# Designing a minibinder against Csm2

The target is the type III-A CRISPR-associated protein Csm2 from Nostocales.

Target sequence: MNKQDDGQNLQSKPVPKKIITSQASFEPQINENISTRMVKKIDKLSALKEYKTRDLVEDSEELGRELSKKLKTTQIRKFLDAVNRLKAQLADKGFTEEIKSELILLRPKLAYAAARQPGSMDSLQQVLEAAIKKVEDDPDNFKRFVQLIESIIAYHKASGGREQ

Starting binder sequence: SGYTEEDFQEILRATYEGLQVIRDYAREKGLSDAEMMELMRKKLAWVLEGFPDDLAERLAAAIARGEPPQ

Backbone model:
Amino acid sequence: MNKQDDGQNLQSKPVPKKIITSQASFEPQINENISTRMVKKIDKLSALKEYKTRDLVEDSEELGRELSKKLKTTQIRKFLDAVNRLKAQLADKGFTEEIKSELILLRPKLAYAAARQPGSMDSLQQVLEAAIKKVEDDPDNFKRFVQLIESIIAYHKASGGREQ
Amino acid sequence: SGYTEEDFQEILRATYEGLQVIRDYAREKGLSDAEMMELMRKKLAWVLEGFPDDLAERLAAAIARGEPPQ
Repeated sequence: MNKQDDGQNLQSKPVPKKIITSQASFEPQINENISTRMVKKIDKLSALKEYKTRDLVEDSEELGRELSKKLKTTQIRKFLDAVNRLKAQLADKGFTEEIKSELILLRPKLAYAAARQPGSMDSLQQVLEAAIKKVEDDPDNFKRFVQLIESIIAYHKASGGREQ
Repeated sequence: SGYTEEDFQEILRATYEGLQVIRDYAREKGLSDAEMMELMRKKLAWVLEGFPDDLAERLAAAIARGEPPQ
């Protein structure tokens, strides 16, 4: 019964069942899954740059480890590629409204990816959408967003995420 | 298709929300209607990149009609 399943949150998402167990299936812990904890932490920030680096790295390691169980690296690399393009634009032109708009327009791409991989990609979607909302007009927030997605993907790969 | 009707509605809503940012920017900067529409067209094309053809065509048509998300 304990789950590190990515679909669980406090807002009534169903808990997947796959174990036929007796009383030994333990009572659900009140611990939230990592994506829900990250979303709550990010929602409380006034700006994404306030996401402490130590917390970001530790949270990203935990999320990356969970994602590696269900997501292939190729499925999330397209988002790193999009972010890398935005980094190049930042270096070339500065933090423009074009960068801000393209960052927000990652959201429909994330929604489609989550539709293809329910119960796994939607955890990444929730975290990245929360972070995108906190970027606003500050390039330091954008740099923190880049650190966040890079860390998640790095730890996904380090935890045995598959290419295929 | 690889997506449900609920998935399509979420994708449509997210696309409208992102395009609204562009519209707000265009109005703040005083861009002409033609300039604003071209910028929105460019950004929508980027969103559709990588979607399967059926999803891309359906989403583009819904945006062009002003179809509200459900």

All structures, and the effect of every sequence change, are computed rather than measured.

## Around target Pro108 and Tyr112

Trial 1 changes binder threonine 15 to isoleucine and valine 47 to alanine. This variant is predicted to bind far less avidly than the starting design, which remains the incumbent, meaning the best design so far and the basis for the next trial. In helix 1, Ile15 rests on target Pro108 as threonine does. In helix 2, Ala47 keeps valine's contact with target Leu105 and its backbone hydrogen bond to Lys109 but no longer reaches Pro108, which binder Phe51 now touches. Lost nonpolar packing is a plausible cause, although neither substitution is tested alone.

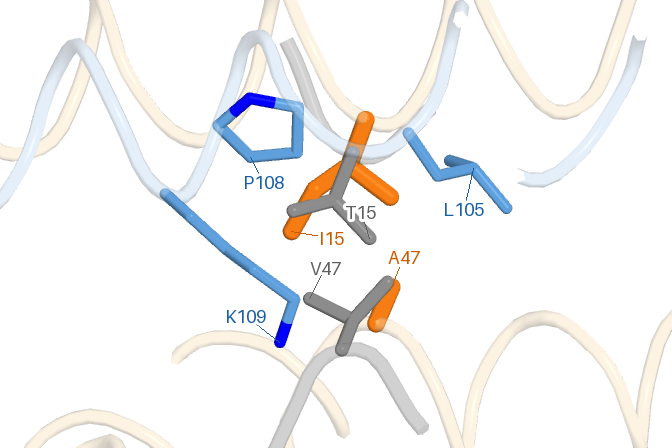
Valine 47 to alanine and threonine 15 to isoleucine, with old side chains in gray, new ones in orange, and target Leu105, Pro108 and Lys109 in blue. Each close-up shows one of several predicted models, with close polar atoms joined by dashes; the text follows the consensus of the predictions, so the two can differ.

Trial 2 changes leucine 55 to glutamate in binder helix 3, and we'd expect binding to be weaker than the incumbent's. Glu55 still lies against target Tyr112 and adds a hydrogen bond to it. Binder Tyr3 and Ile22 pick up target Tyr112 and Leu105 respectively, while binder Phe51 loses target Lys109. The new contacts may not repay the cost of drawing a carboxylate out of water into a spot that suits leucine.

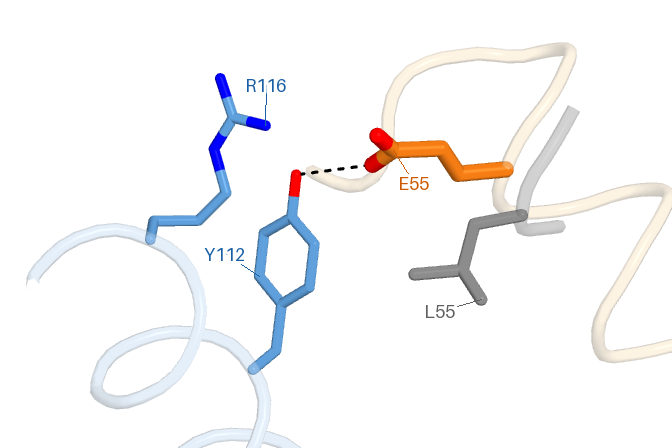
Leucine 55 to glutamate, with target Tyr112 and Arg116.

In trial 3, tyrosine 3 to methionine, the predicted call is no real difference, so the incumbent stays. Tyr3, in the binder's N-terminal loop, only grazes target Tyr112 and Ala115, whereas Met3 settles against Ala115. A small contact made from a loop apparently adds little.

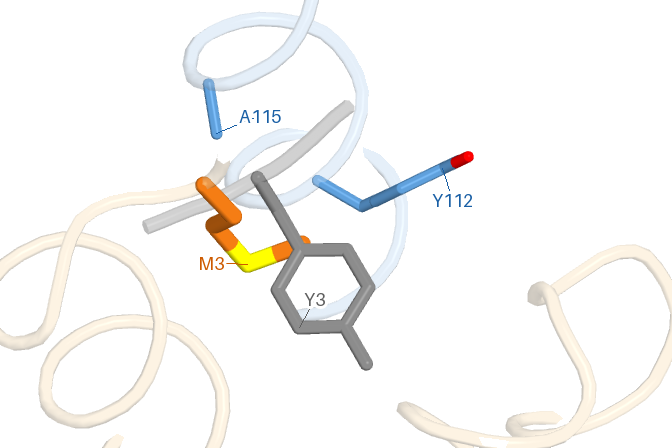
Tyrosine 3 to methionine, with target Tyr112 and Ala115.

Trial 4 changes glutamate 17 to arginine and isoleucine 22 to tyrosine, both in binder helix 1. The predicted effect is that binding gets much weaker. In the incumbent, Glu17 forms a salt bridge with target Arg107 and Ile22 touches target Ser101. The variant cannot be placed reliably on the target, so its contacts are unknown. Arginine facing arginine would turn attraction into repulsion, though the bulkier tyrosine could also contribute.

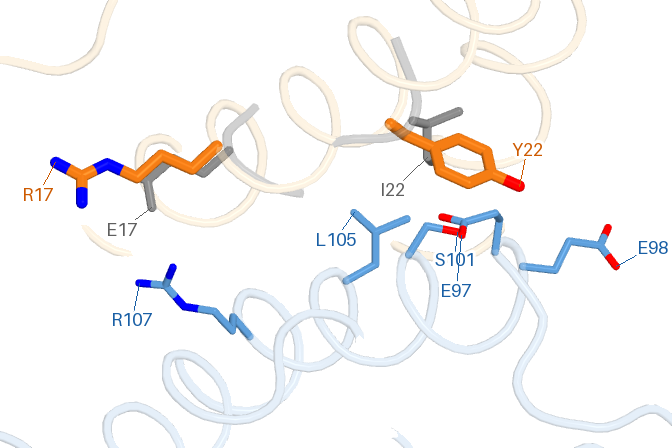
Isoleucine 22 to tyrosine and glutamate 17 to arginine, with target residues including Ser101, Leu105 and Arg107.

Introduced together in trial 5, phenylalanine 51 to methionine and leucine 55 to phenylalanine are a predicted setback for binding. Both positions still touch target Tyr112, and binder Ile22 gains target Leu105. However, Met51, in the loop after helix 2, lacks the contact that the phenylalanine ring makes with target Lys109. A ring may cover this surface better from position 51 than from 55, but the two effects cannot be separated.

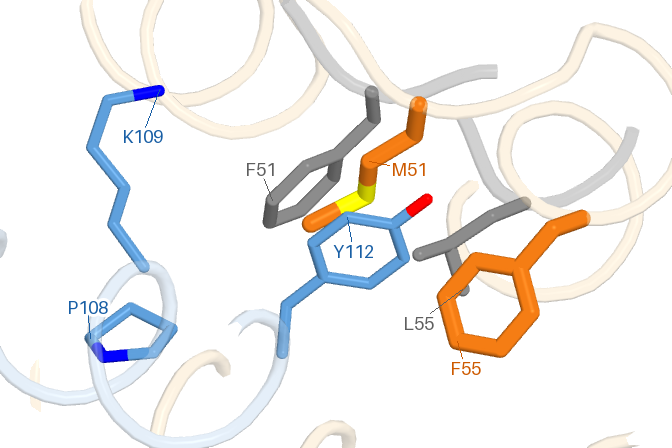
Phenylalanine 51 to methionine and leucine 55 to phenylalanine, with target Pro108, Lys109 and Tyr112.

## Around target Arg107 and Lys109

Trial 6 changes tryptophan 46 to phenylalanine in helix 2. This binder is expected to bind more avidly than the incumbent, and replaces it. Phe46 gives up tryptophan's contact with target Arg85 but still packs against Glu102, Leu105, Leu106 and Lys109, and keeps the backbone hydrogen bond to Lys109. The smaller ring may seat more comfortably against the target helix. Binder Ile22 also gains target Leu105, but that happens in trials 2 and 5 too, so it is not a sufficient explanation.

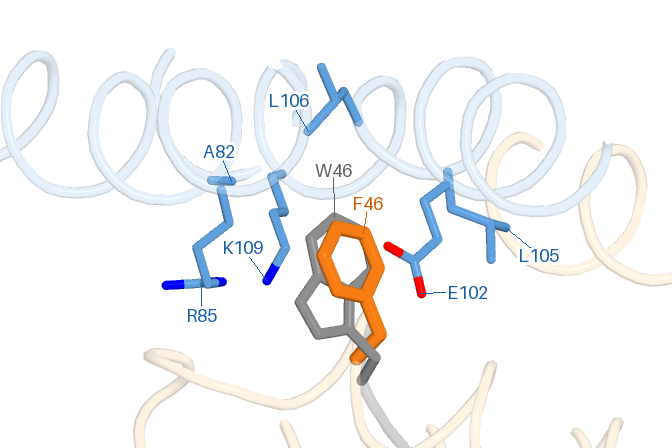
Tryptophan 46 to phenylalanine, with target Ala82, Arg85, Glu102, Leu105, Leu106 and Lys109.

For trial 7, glutamate 17 to lysine with glutamate 49 to lysine, we'd expect binding to be far weaker than that of the Phe46 incumbent. There, binder Glu17 pairs with target Arg107, while binder loop residue Glu49 pairs with target Arg85 and hydrogen bonds through its backbone to target Lys109. No dependable arrangement emerges for the variant. Each substitution would set a positive charge beside an arginine, so either could be responsible.

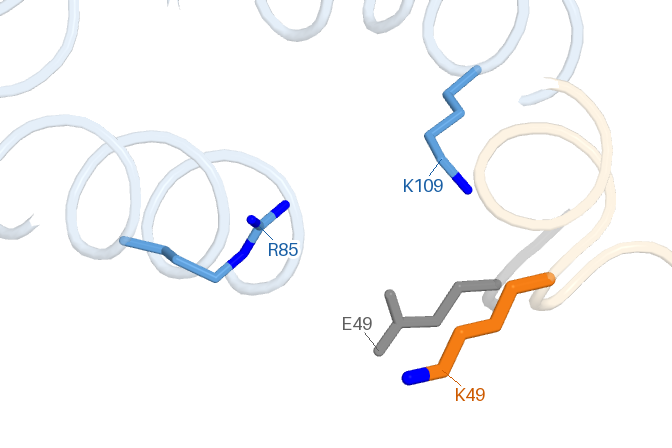
Glutamate 49 to lysine, with target Arg85 and Lys109.

In trial 8, glutamate 10 to aspartate with leucine 19 to proline, the predicted call is much worse. In the incumbent, Glu10 touches target Ala111 and hydrogen bonds to Gln125, close to the like charge of Glu129, while binder Leu19 rests on target Leu105. How the variant sits is uncertain. Proline lacks the backbone NH that a helix relies on and probably disrupts helix 1, though the shorter aspartate might also fall short of target Gln125.

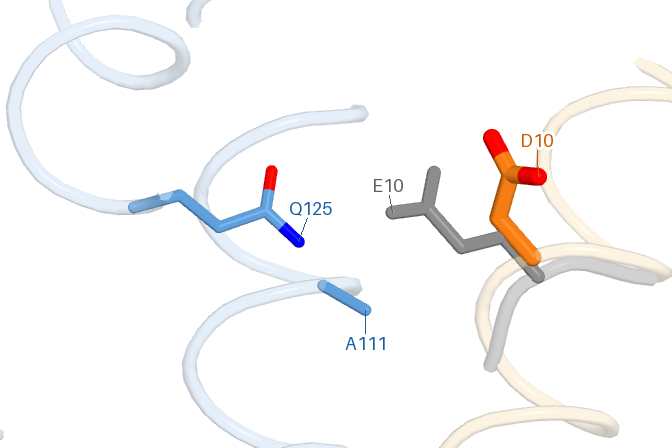
Glutamate 10 to aspartate, with target Ala111 and Gln125.

Trial 9 changes serine 1 to methionine and glutamate 17 to aspartate, and the expected effect is that binding gets weaker. Binder Ser1 has no lasting contact, whereas Met1 reaches target Arg116. Asp17 preserves the salt bridge to target Arg107, so the contacts alone do not explain the decline. The shorter acid may make that bridge with poorer geometry.

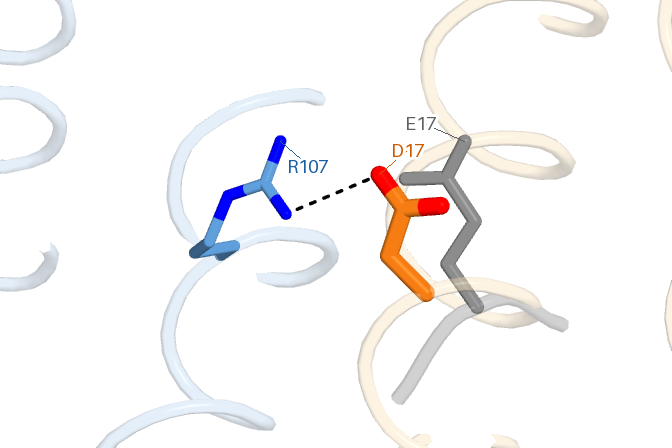
Glutamate 17 to aspartate, with target Arg107.

Introduced in trial 10, glutamate 17 to arginine and proline 52 to isoleucine are a large predicted setback for binding. They remove the acid that pairs with target Arg107 and a loop proline that lies against target Tyr112, and the resulting complex is too uncertain to read. Every variant with a positive residue at binder position 17 has fared this way. That points to charge repulsion, although each also carries a second substitution.

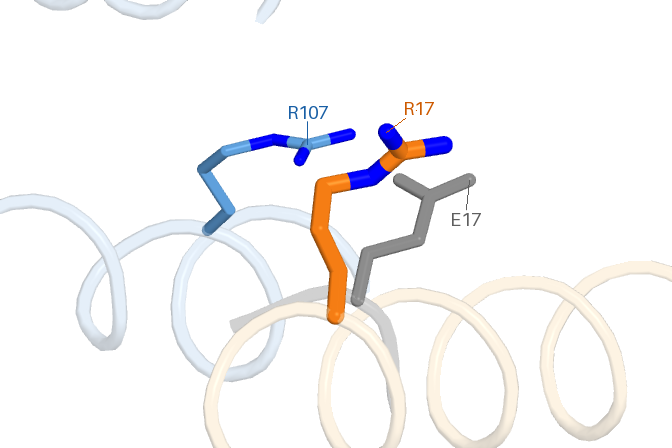
Glutamate 17 to arginine beside target Arg107, with the variant overlaid on the earlier design's pose.

The binder in trial 11, with valine 47 to phenylalanine alone, is predicted to bind far less avidly than the incumbent. Val47 fits against target Leu105 and Pro108 while its backbone hydrogen bonds to Lys109. With Phe47, no trustworthy placement is found. The likely reason is that the space is too tight for a rigid aromatic ring.

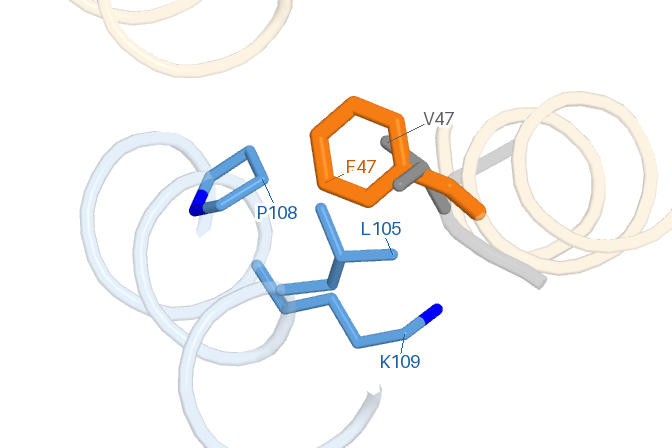
Valine 47 to phenylalanine, overlaid on the earlier design's pose, with target Leu105, Pro108 and Lys109.

For trial 12, phenylalanine 51 to valine with proline 52 to phenylalanine, we'd expect binding to be much weaker than the incumbent's. Both original loop residues lie against target Tyr112, and Phe51 also covers target Lys109. The variant's contacts cannot be assigned with confidence. Valine offers less surface and losing proline may loosen the loop, which a ring one position along apparently cannot make up for.

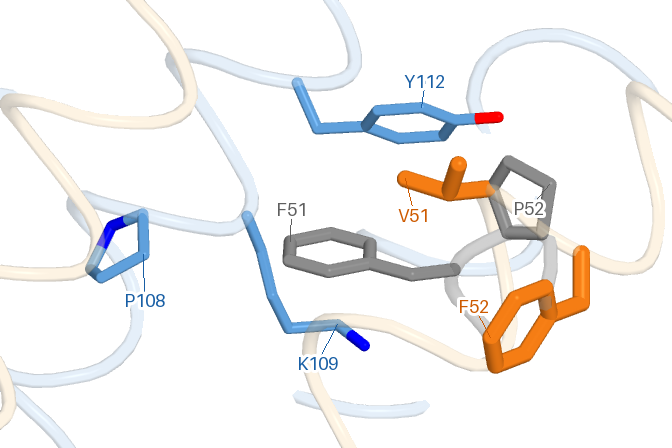
Phenylalanine 51 to valine and proline 52 to phenylalanine, with target Pro108, Lys109 and Tyr112.

In trial 13, tyrosine 3 to phenylalanine with phenylalanine 46 to tryptophan, the predicted call is worse. Binder Phe3 packs against target Tyr112 and Ala115, where tyrosine only brushes Ala115. The restored Trp46 keeps target Leu105 and Lys109 but lacks phenylalanine's contacts with Glu102 and Leu106. Together with trial 6, this suggests that the larger indole fits less well here.

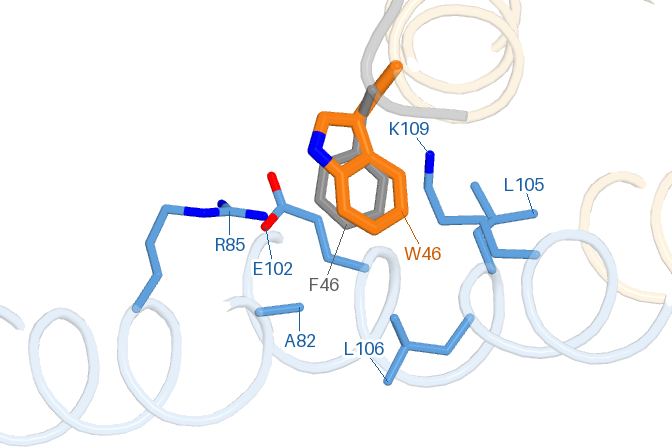
Phenylalanine 46 to tryptophan, with target residues including Glu102, Leu105, Leu106 and Lys109.

## Along the target helix from Glu97 to Tyr112

Trial 14 changes serine 1 to aspartate and valine 21 to methionine. The expected effect is that binding gets neither stronger nor weaker, and neither substitution is kept. Binder Asp1 only skims target Arg116, where serine has no stable contact, and Met21 in helix 1 touches target Ile104 just as valine does. Binder Lys43 gains a contact with target Ser101. Position 21 seems to accept either nonpolar side chain.

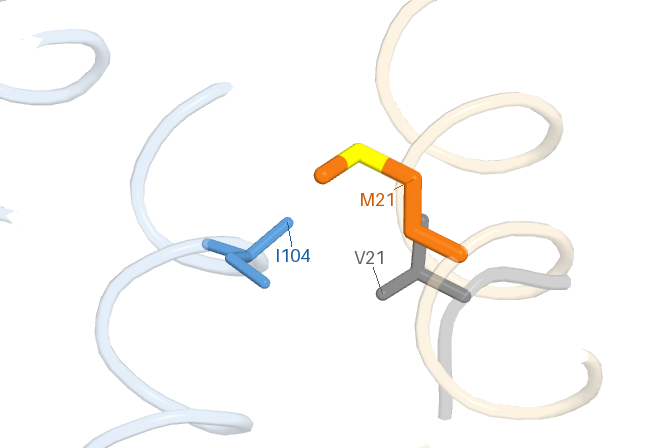
Valine 21 to methionine, with target Ile104.

Introduced in trial 15, tyrosine 25 to arginine and lysine 43 to methionine are a predicted improvement for binding, and both join Phe46 in the incumbent. In helix 2, Lys43 forms salt bridges with target Glu98 and Glu102 and a hydrogen bond to Ser101. Met43 gives these up and packs against target Ser101, Glu102 and Leu105. In helix 1, Arg25 loses tyrosine's contact with target Glu97 and only grazes Ile104, while binder Lys29 now lies against Glu97 and forms a salt bridge with it.

Surface salt bridges often yield little because water competes for both charges, so exchanging them for nonpolar packing may pay off at position 43. The added positive charge near an acidic patch of the target could also help, and neither substitution can be credited alone.

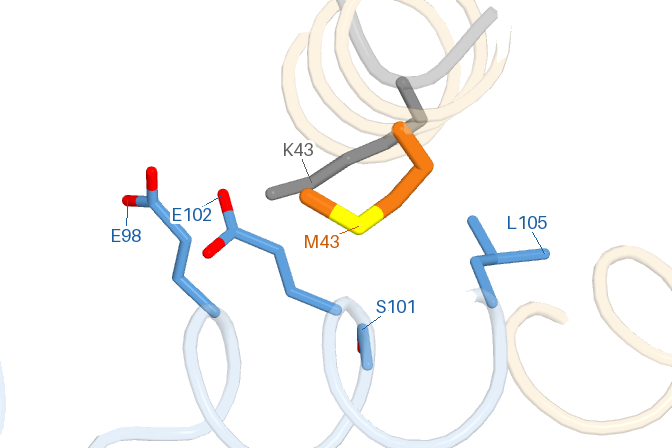
Lysine 43 to methionine, with target Glu98, Ser101, Glu102 and Leu105.

The binder in trial 16, with valine 47 to leucine and phenylalanine 51 to tyrosine, is expected to bind about as avidly as the incumbent, which stays. Leu47 keeps target Pro108 and the backbone hydrogen bond to Lys109 but loses Leu105, and binder Thr15 loses Pro108. Tyr51 retains the ring's packing against target Lys109 and Tyr112 and adds a hydrogen bond to the Pro108 backbone. Gains and losses may cancel, or both conservative substitutions may simply be tolerated.

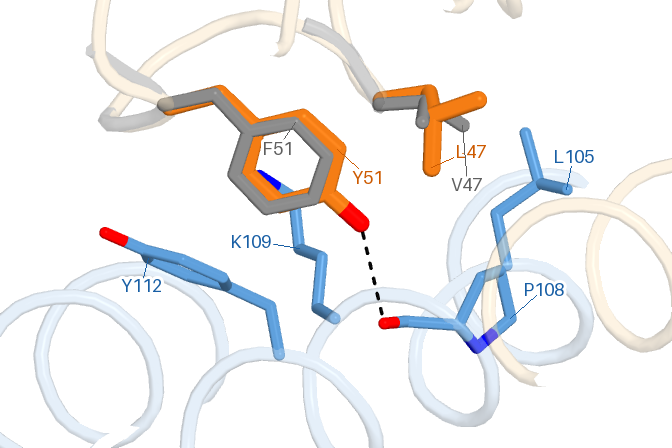
Valine 47 to leucine and phenylalanine 51 to tyrosine, with target Leu105, Pro108, Lys109 and Tyr112.

For trial 17, leucine 12 to tryptophan with leucine 39 to tyrosine, we'd expect binding to be stronger than the incumbent's, and both substitutions are carried forward. Neither leucine touches the target consistently, nor does Trp12 in helix 1. Tyr39 reaches from helix 2 to pack against target Glu98 and Ser101, and hydrogen bonds to Ser101 and the Glu97 backbone. Binder Ile22 gains target Ile104, and binder Arg25 forms a salt bridge with target Asp137 while nearing the like charge of Lys100. Tyrosine's long ring and polar tip make it the more obvious contributor, but an indirect effect of Trp12 cannot be excluded.

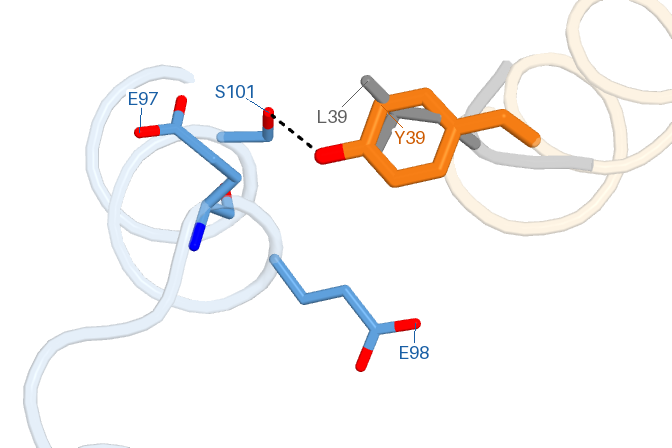
Leucine 39 to tyrosine, with target Glu97, Glu98 and Ser101.

In trial 18, glutamate 49 to aspartate, the predicted call is no real difference, and Glu49 stays. The shorter binder side chain loses the salt bridge to target Arg85, while the backbone hydrogen bond to target Lys109 survives. This bridge therefore seems to contribute little.

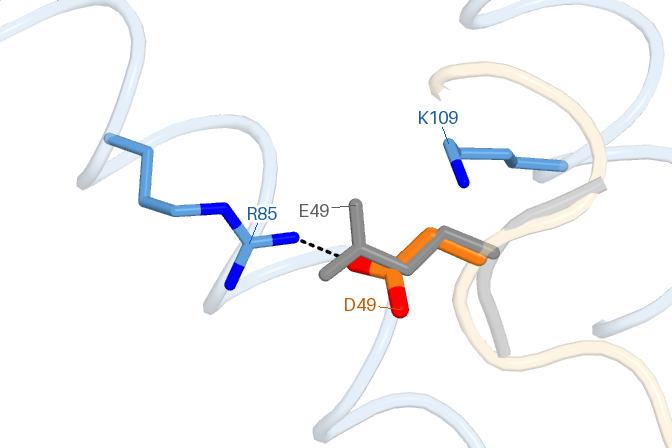
Glutamate 49 to aspartate, with target Arg85 and Lys109.

## The whole interface

The best design is the incumbent from trial 17, which is predicted to bind far better than the starting binder. It carries leucine 12 to tryptophan, tyrosine 25 to arginine, leucine 39 to tyrosine, lysine 43 to methionine and tryptophan 46 to phenylalanine.

Final binder sequence: SGYTEEDFQEIWRATYEGLQVIRDRAREKGLSDAEMMEYMRKMLAFVLEGFPDDLAERLAAAIARGEPPQ

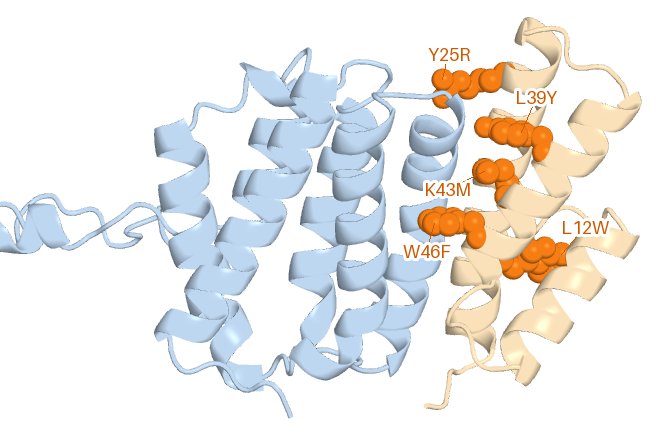
The final complex, with the target in pale blue, the binder in pale orange, and side chains that differ from the start as orange spheres.

The predictions favor well-sized nonpolar side chains along the target helix that bears Leu105, Pro108, Lys109 and Tyr112. On the binder, that means phenylalanine over tryptophan at 46 and a medium aliphatic residue, valine or perhaps leucine, at 47. It also means keeping Leu55 against target Tyr112 and, on the evidence of paired substitutions, Pro52 and an aromatic ring at 51.

Among the polar contacts, they favor glutamate at binder position 17, opposite target Arg107. Near target Glu97 and Ser101, they favor binder Met43 together with Arg25, and a hydrogen-bonding Tyr39, tested only alongside Trp12. Binder positions 1, 3 and 21 look more forgiving, and either acid serves at 49.

The predictions argue against phenylalanine at binder position 47 and glutamate at 55. Less directly, they also argue against a positive charge at 17, alanine at 47 and proline within helix 1.